# Mutational analysis of an antibody Fv against aspartate ammonia-lyase

The target is a bacterial aspartate ammonia-lyase, or a portion of it.

Target sequence: MFNSIGIVTYLNPFIGHHNGDLVGKICAQTGKGVREVVLEKGLLTEEQLDDILSVENLMNPTYKRN

Starting Fv, with each chain numbered sequentially: VH: EVQLQESGTELVKPGASVKISCKASGYSISNNFIHWVKQRPEQGLEWIGYILPILGKTKYNEKFKVKATLTADQSSSTAYMQLNSLTSEDSAVYFCKREVHGEGLKEYWGQGTTLTVSS VL: DIELTQSPSSLSASLGGKVTITCKASQDIEKWLGWYQHKPGKGPRLLIHYADSLQPGIPSRFRGSGSGRDYSFSISNLEGGDIATYYCLQSRGPNTFGGGTKLEIK

This is the structural model for those sequences.
Amino acid sequence: MFNSIGIVTYLNPFIGHHNGDLVGKICAQTGKGVREVVLEKGLLTEEQLDDILSVENLMNPTYKRN
Amino acid sequence: EVQLQESGTELVKPGASVKISCKASGYSISNNFIHWVKQRPEQGLEWIGYILPILGKTKYNEKFKVKATLTADQSSSTAYMQLNSLTSEDSAVYFCKREVHGEGLKEYWGQGTTLTVSS
Amino acid sequence: DIELTQSPSSLSASLGGKVTITCKASQDIEKWLGWYQHKPGKGPRLLIHYADSLQPGIPSRFRGSGSGRDYSFSISNLEGGDIATYYCLQSRGPNTFGGGTKLEIK
């Protein structure tokens, strides 16, 4: 259900494109999950990431793409 | 540079409610975490909570769970905090804070709303 | 709740000097600690994010360090503009501030 590329694209509105690209690169290079990399880089807190990546939100995304 | 404009100074009576606003003119707040902070001279700073407007997700400091209600209007780019059952302990300066991501994390703070609760 | 014990509560120092402020957490907060400057009549200002990451535009004479439960913040080459109250904030859980440190420069 959740692959690294899809999750990173979903996060970009919240962390910005530069950070999204960085996270995606690290995931590809290391095999680490997106959640682990985001937390290690201090981009979002655990609570913030839980809010964004809740199962109901991922199944029915409401973020705005501009 | 100030990106957030809070409502002005409020003078209210005990027992009343007040709704403090925090507007981001020219910028969307939909994907931003908007935090609220209480400042009293003798007690320093206290975190009240945050809201993520696009999802309606809130988190509260346990001490403020009953006292405060956080909402947002995405169309007007305005976050709100309602404080209920006001007492003299609620007299404080209230700040809103917007987290913005780009090449790094930036925080933008409102100017503060001074609330005075007196009979 | 995660408590932060910030020390000292006040400091007096000379221009050009150095001060150090500590912040001890009641549990491991995994570097989820920020340092803020607060001056009267203004909103707080984030100086350091994630224990040791200096915010853009903040001079390198401001430094943060630490891990686990123990964190430090220092200001070197003190200037008059550094007169303020400084706070640590943890965001590992529901946010809490340290008690603050009022800095005076004589």

All structures and effects on binding described here are computational predictions, not experimental measurements.

## 1. Heavy-chain I34V and I54V

In brief, I34V with I54V gives better predicted binding than the starting design, and this mutant becomes the parent. In CDR-H2, Val54 rests against target Phe14 as isoleucine does, while position 34 in CDR-H1 has no stable contact either way. Heavy-chain Glu103 loses its packing on target His18. These contacts do not explain the gain.

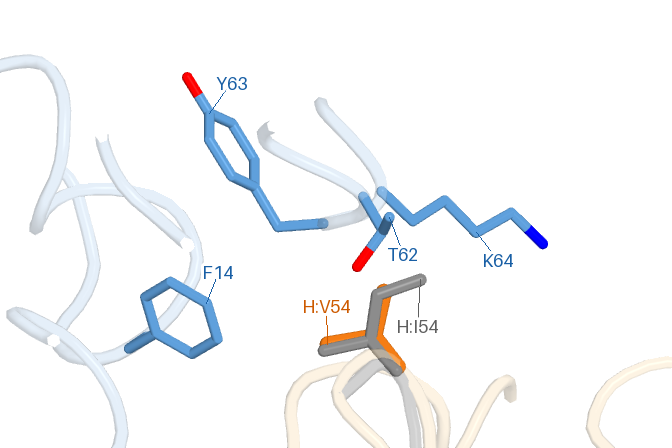
Heavy-chain I54V beside target Phe14, Thr62 and Tyr63, with the old side chain gray, the new one orange and target residues blue. Only one of the repeated predictions is pictured each time, with dashes for its possible hydrogen bonds; only those that persist from model to model count as bonds in the text.

## 2. Heavy-chain Y50W, L52Y, L55W and E103Y

With Y50W, L52Y, L55W and E103Y, the Fv is predicted to bind far less tightly, and no reliable complex emerges. In the parent, Tyr50 packs on target Gln48 and hydrogen-bonds to Asp51, Leu52 meets target Phe14, and Leu55 and Glu103 only graze the surface. Enlarging three CDR-H2 side chains at once may overcrowd the loop.

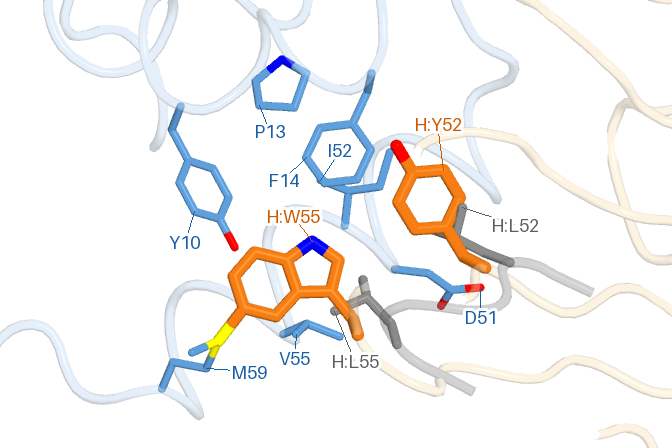
Heavy-chain L55W and L52Y near target Phe14, Asp51 and Ile52.

## 3. Heavy-chain L55V; light-chain H49F, Y50W and R92L

Together, L55V, H49F, Y50W and R92L represent a large predicted loss, leaving the binding mode unresolved. Heavy-chain Leu55 is peripheral, but the parent's light-chain His49 and Tyr50 hydrogen-bond to the target backbone at Gly42 and Leu39, and Arg92 forms a salt bridge with target Glu46. More hydrophobic replacements probably serve these polar partners poorly.

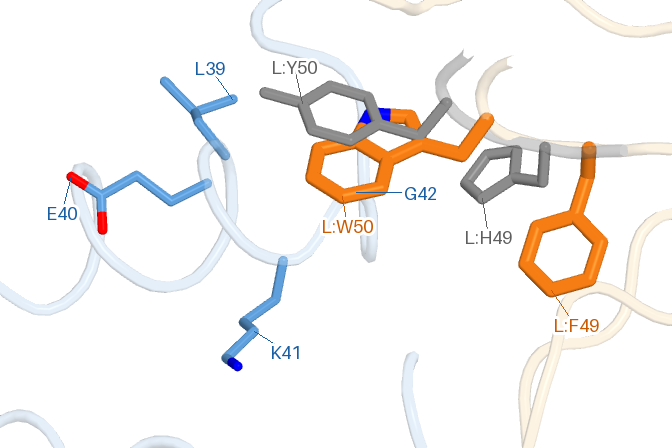
Light-chain Y50W and H49F beside target Leu39 to Gly42.

## 4. Heavy-chain N31R

With N31R, the modelled association deteriorates. Arginine at this CDR-H1 position lies against target Pro13 and Phe14, as asparagine does, and gains no polar partner. The contacts show no clear cause, although a charge may be unwelcome beside these nonpolar rings.

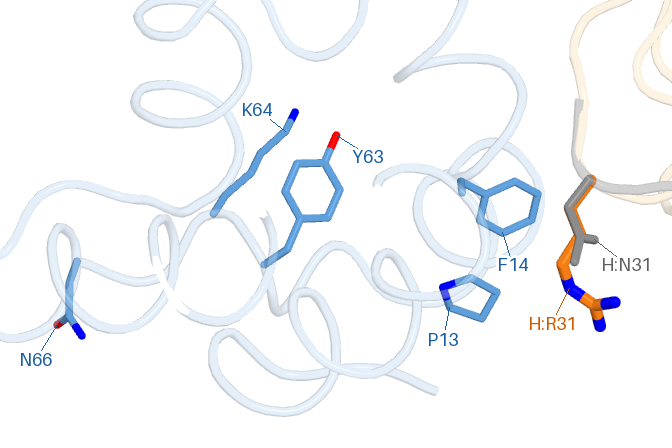
Heavy-chain N31R beside target Pro13, Phe14 and Tyr63.

## 5. Heavy-chain S30I, N31V and Y50M; light-chain Y50R

For these four mutations, the prediction is much worse binding. Heavy-chain position 30 stays clear of the target and Val31 keeps the contacts with target Pro13 and Phe14, but Met50 loses those with Gln48 and Asp51. Light-chain Arg50 merely brushes the target, giving up the tyrosine's hydrogen bond to Leu39 and its packing on Glu40 and Gly42. Losing both tyrosines' interactions is a plausible cause.

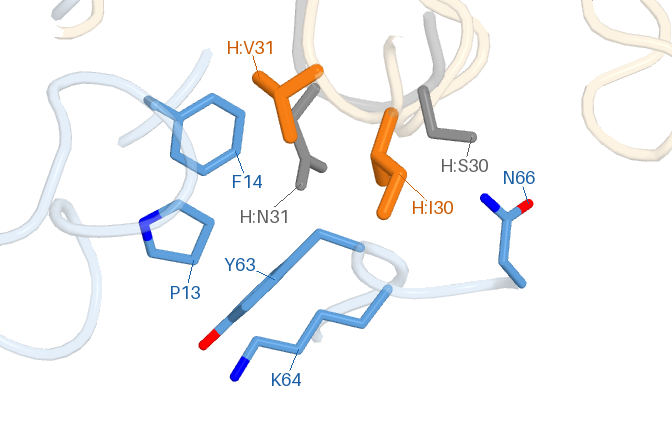
Heavy-chain N31V and S30I near target Pro13, Phe14 and Tyr63.

## 6. Heavy-chain S30N; light-chain W32Y, R92K and G93P

With S30N, W32Y, R92K and G93P, the Fv is expected to bind less tightly. Heavy-chain Asn30 makes no stable contact. On the light chain, Tyr32 loses target Leu39 but hydrogen-bonds to the Leu44 backbone, Pro93 gains packing on Thr45 and Glu47, and the shorter Lys92 drops the salt bridge to Glu46. Hydrogen bonds to target Gly42, Gln48 and Asp51 also disappear, so the polar losses may outweigh the gains.

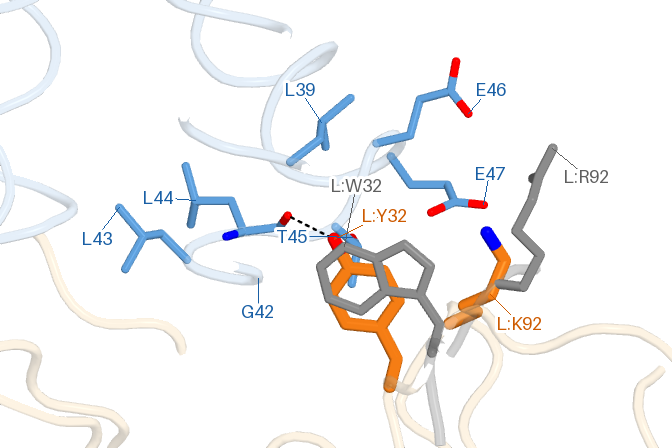
Light-chain W32Y and R92K along target Leu39 and Gly42 to Glu47.

## 7. Heavy-chain F33S

F33S amounts to a large predicted loss, with no dependable docking arrangement. The parent's Phe33, in CDR-H1, lies against target Gln48 and Ile52. Serine is small and polar, and the effect of this lone mutation suggests that nonpolar bulk here anchors the interface.

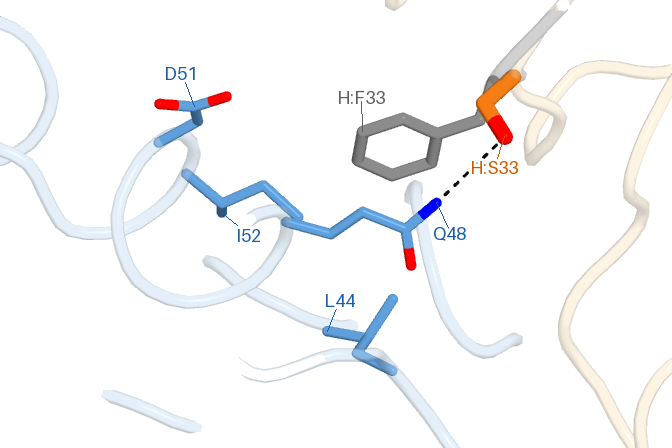
Heavy-chain F33S facing target Leu44, Gln48 and Ile52.

## 8. Heavy-chain V100D and G102S; light-chain I29V and W32F

With V100D, G102S, I29V and W32F, the computed association improves, and this mutant becomes the parent. Heavy-chain position 100 and light-chain position 29 remain off the interface. In CDR-H3, Ser102 forms a main-chain hydrogen bond with the backbone of target Phe14, perhaps because serine restrains the loop more than glycine does. Light-chain Phe32 retains target Leu39, Gly42 and Thr45 but loses Leu44, and light-chain Tyr50 adds contacts with Glu40 and Lys41. No single mutation can be credited.

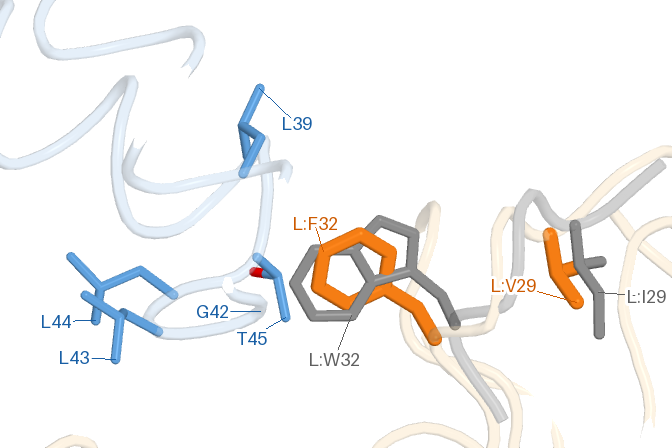
Light-chain W32F and I29V near target Leu39, Gly42, Leu44 and Thr45.

## 9. Heavy-chain N31D and S102A

In short, N31D with S102A gives weaker predicted binding. Asp31 still meets target Pro13 and Phe14, again placing a charge beside nonpolar rings. Ala102 loses the backbone hydrogen bond to Phe14, which hints that the serine side chain helps position the loop. Either mutation could be responsible.

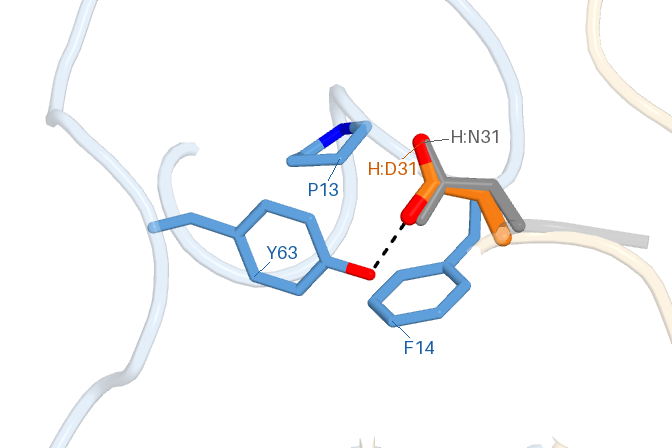
Heavy-chain N31D beside target Pro13, Phe14 and Tyr63.

## 10. Heavy-chain F33L, V54F and L55I; light-chain F32E

With F33L, V54F, L55I and F32E, the modelled Fv binds far less tightly and finds no convincing orientation. The mutant removes the heavy-chain ring on target Gln48, enlarges the residue against Phe14 and reshapes peripheral position 55. It also puts a charge where light-chain Phe32 covers target Leu39, Gly42 and Thr45. Losing both rings may be especially costly.

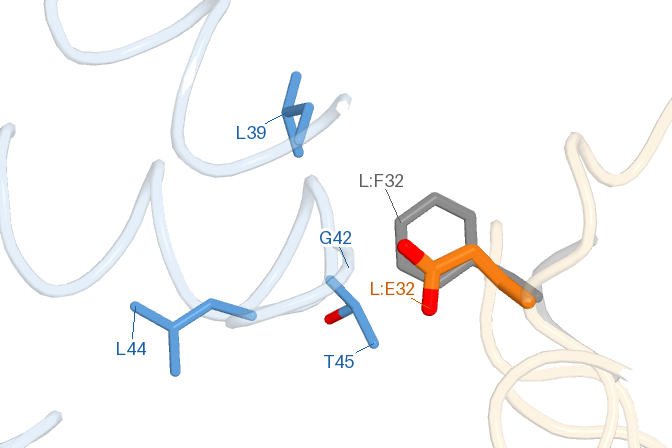
Light-chain F32E, overlaid on the parent's pose, with target Leu39, Gly42, Leu44 and Thr45.

## 11. Heavy-chain K57N, H101V and G104R; light-chain F32L

This combination is a major loss in the prediction, which yields no trustworthy complex. In the parent's heavy chain, Lys57 packs on target Asp51, His101 hydrogen-bonds to the Leu43 backbone and touches Leu44, and Gly104 skims Asn19. Valine cannot make a side-chain hydrogen bond, arginine may crowd CDR-H3, and light-chain Leu32 lacks a flat aromatic face. Their contributions cannot be separated.

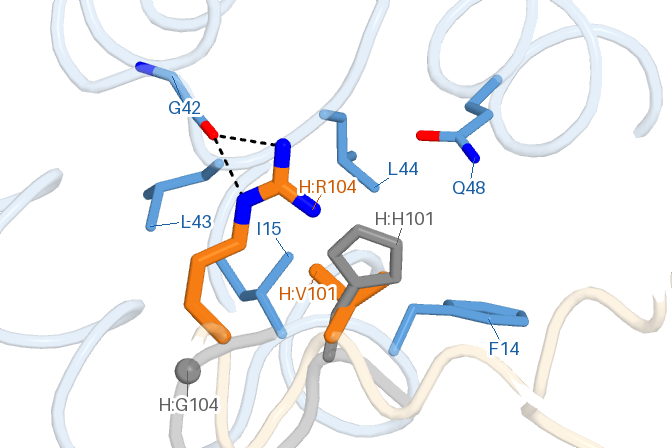
Heavy-chain H101V and G104R near target Phe14, Leu43, Leu44 and Gln48.

## 12. Heavy-chain L52E and K59Q; light-chain F32G and G93N

With L52E, K59Q, F32G and G93N, the predicted association deteriorates sharply, and the placement of the Fv is uncertain. Heavy-chain Glu52 brings a charge to the site facing target Phe14, while Gln59 cannot reproduce lysine's salt bridge with Asp51. Light-chain Gly32 offers no side chain to target Leu39 and Thr45. These changes probably matter more than G93N, at a position only grazing target Glu47.

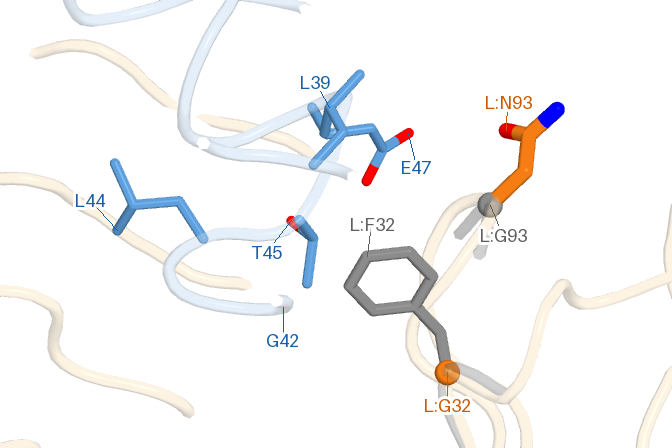
Light-chain F32G and G93N, overlaid on the parent's pose, with target Leu39, Thr45 and Glu47.

## 13. Heavy-chain Y50R

For Y50R, the prediction is essentially no change, and the parent is kept. Tyrosine hydrogen-bonds to target Asp51 and the Glu47 backbone and packs on Gln48, whereas arginine forms a salt bridge with Asp51. The charge pairing seems to compensate, suggesting that this position can serve Asp51 in either way.

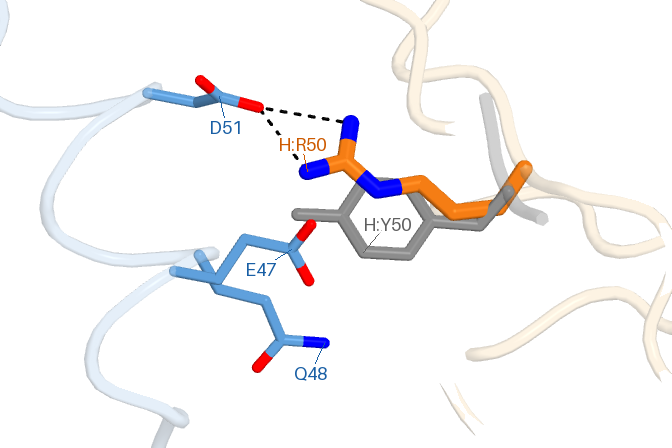
Heavy-chain Y50R facing target Glu47, Gln48 and Asp51.

## 14. Light-chain G93V

With G93V, the Fv is predicted to bind more tightly, and this mutant becomes the parent. Glycine at this CDR-L3 position scarcely reaches target Glu47, but valine packs against it and hydrogen-bonds to it through the main chain. Light-chain Phe32 regains target Leu44, while heavy-chain Lys59 loses Glu47. A compact side chain probably fills unused space and steadies the loop.

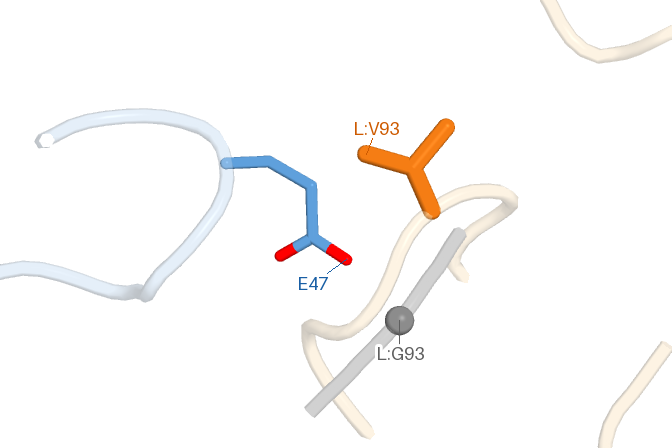
Light-chain G93V beside target Glu47.

## 15. Heavy-chain N31F, K59H and H101R; light-chain S91D

Together, N31F, K59H, H101R and S91D are a predicted gain, and this mutant becomes the parent. Heavy-chain Phe31 adds target Tyr63 to Pro13 and Phe14, forming a cluster of rings. Arg101 keeps histidine's contacts with target Leu43 and Leu44, and its longer side chain also hydrogen-bonds to Gln48 and the Gly42 backbone. His59 replaces the salt bridge to target Asp51 with a hydrogen bond, and light-chain position 91 remains marginal. Heavy-chain Val54 and Leu55 also gain contacts with target Thr62 and Tyr63, respectively. The broader interface probably explains the gain, although no mutation is isolated.

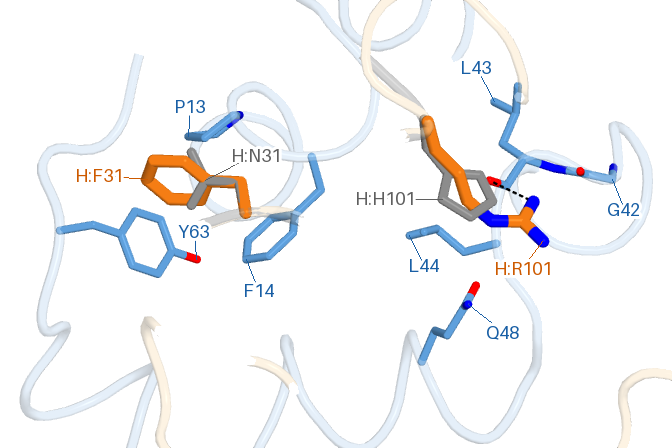
Heavy-chain H101R and N31F with target Pro13, Phe14, Gly42 to Leu44, Gln48 and Tyr63.

## 16. Heavy-chain L52T

With L52T, the modelled association holds about steady, and the parent is retained. Threonine still touches target Phe14. Heavy-chain Leu55 trades target Asn57 for Phe14, Asp51 and Ile52, perhaps offsetting the lost hydrogen bond between heavy-chain Tyr50 and Asp51.

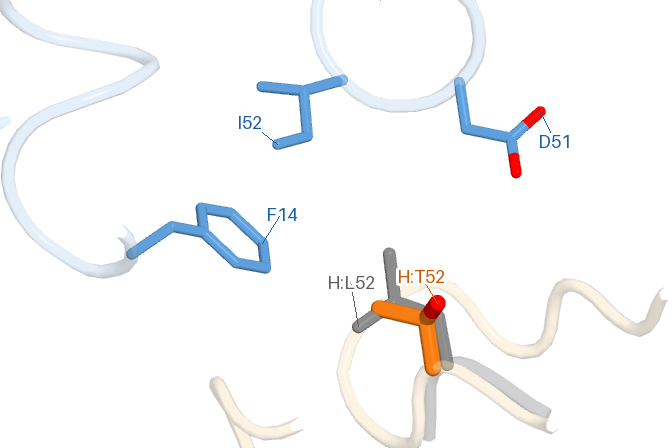
Heavy-chain L52T near target Phe14, Asp51 and Ile52.

## 17. Heavy-chain F31Y, Y50D and S102T; light-chain R92D

For F31Y, Y50D, S102T and R92D, the prediction is far worse binding, with no well-defined complex. The new aspartates replace the partners of target Asp51 and Glu46, so charge repulsion is a likely cause. Heavy-chain Tyr31 and Thr102 are milder changes at positions contacting target Phe14, and their individual effects are unknown.

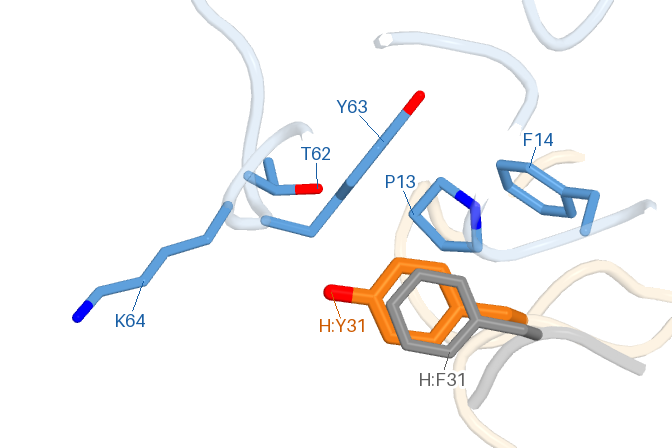
Heavy-chain F31Y, overlaid on the parent's pose, with target Pro13, Phe14 and Tyr63.

## The final design and the target's preferences

The best design is mutant 15, which has a confidently modelled interface and is predicted to bind far better than the starting Fv. It carries heavy-chain N31F, I34V, I54V, K59H, V100D, H101R and G102S, and light-chain I29V, W32F, S91D and G93V.

Final sequence: VH: EVQLQESGTELVKPGASVKISCKASGYSISFNFVHWVKQRPEQGLEWIGYILPVLGKTHYNEKFKVKATLTADQSSSTAYMQLNSLTSEDSAVYFCKREDRSEGLKEYWGQGTTLTVSS VL: DIELTQSPSSLSASLGGKVTITCKASQDVEKFLGWYQHKPGKGPRLLIHYADSLQPGIPSRFRGSGSGRDYSFSISNLEGGDIATYYCLQDRVPNTFGGGTKLEIK

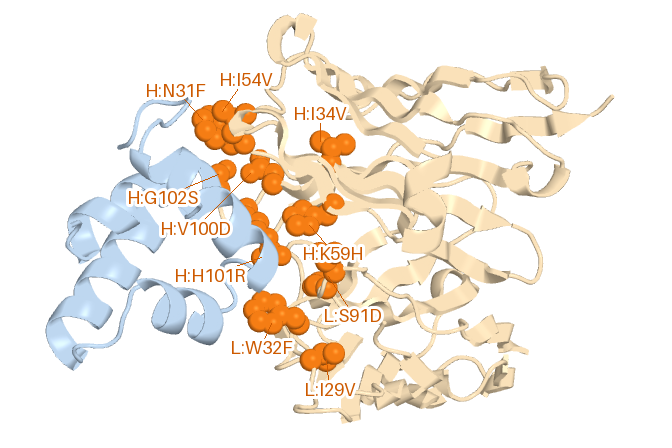
The final complex, with the target pale blue, the Fv pale orange and side chains that differ from the start as orange spheres.

The predictions favor aromatic side chains at three sites: heavy-chain Phe33 on target Leu44 and Gln48, light-chain Phe32 on Leu39, Gly42, Leu44 and Thr45, and heavy-chain Phe31 among Pro13, Phe14 and Tyr63. Modest uncharged side chains suit heavy-chain positions 52 and 54 against target Phe14, and valine suits light-chain position 93 against Glu47.

The target's acidic residues favor hydrogen-bond donors or positive charges: heavy-chain Tyr50 or Arg50 and His59 or Lys59 for Asp51, and light-chain Arg92 for Glu46. Heavy-chain Arg101 and Ser102 and light-chain Tyr50 engage the exposed target backbone, while heavy-chain Glu99 and Arg101 hydrogen-bond to Gln48.

The predictions argue against serine at heavy-chain position 33 and charge at position 31. Less certainly, because these changes occur only in combination, they disfavor removing the ring at light-chain position 32, crowding CDR-H2 with large aromatics, and placing acidic residues opposite target Glu46 or Asp51.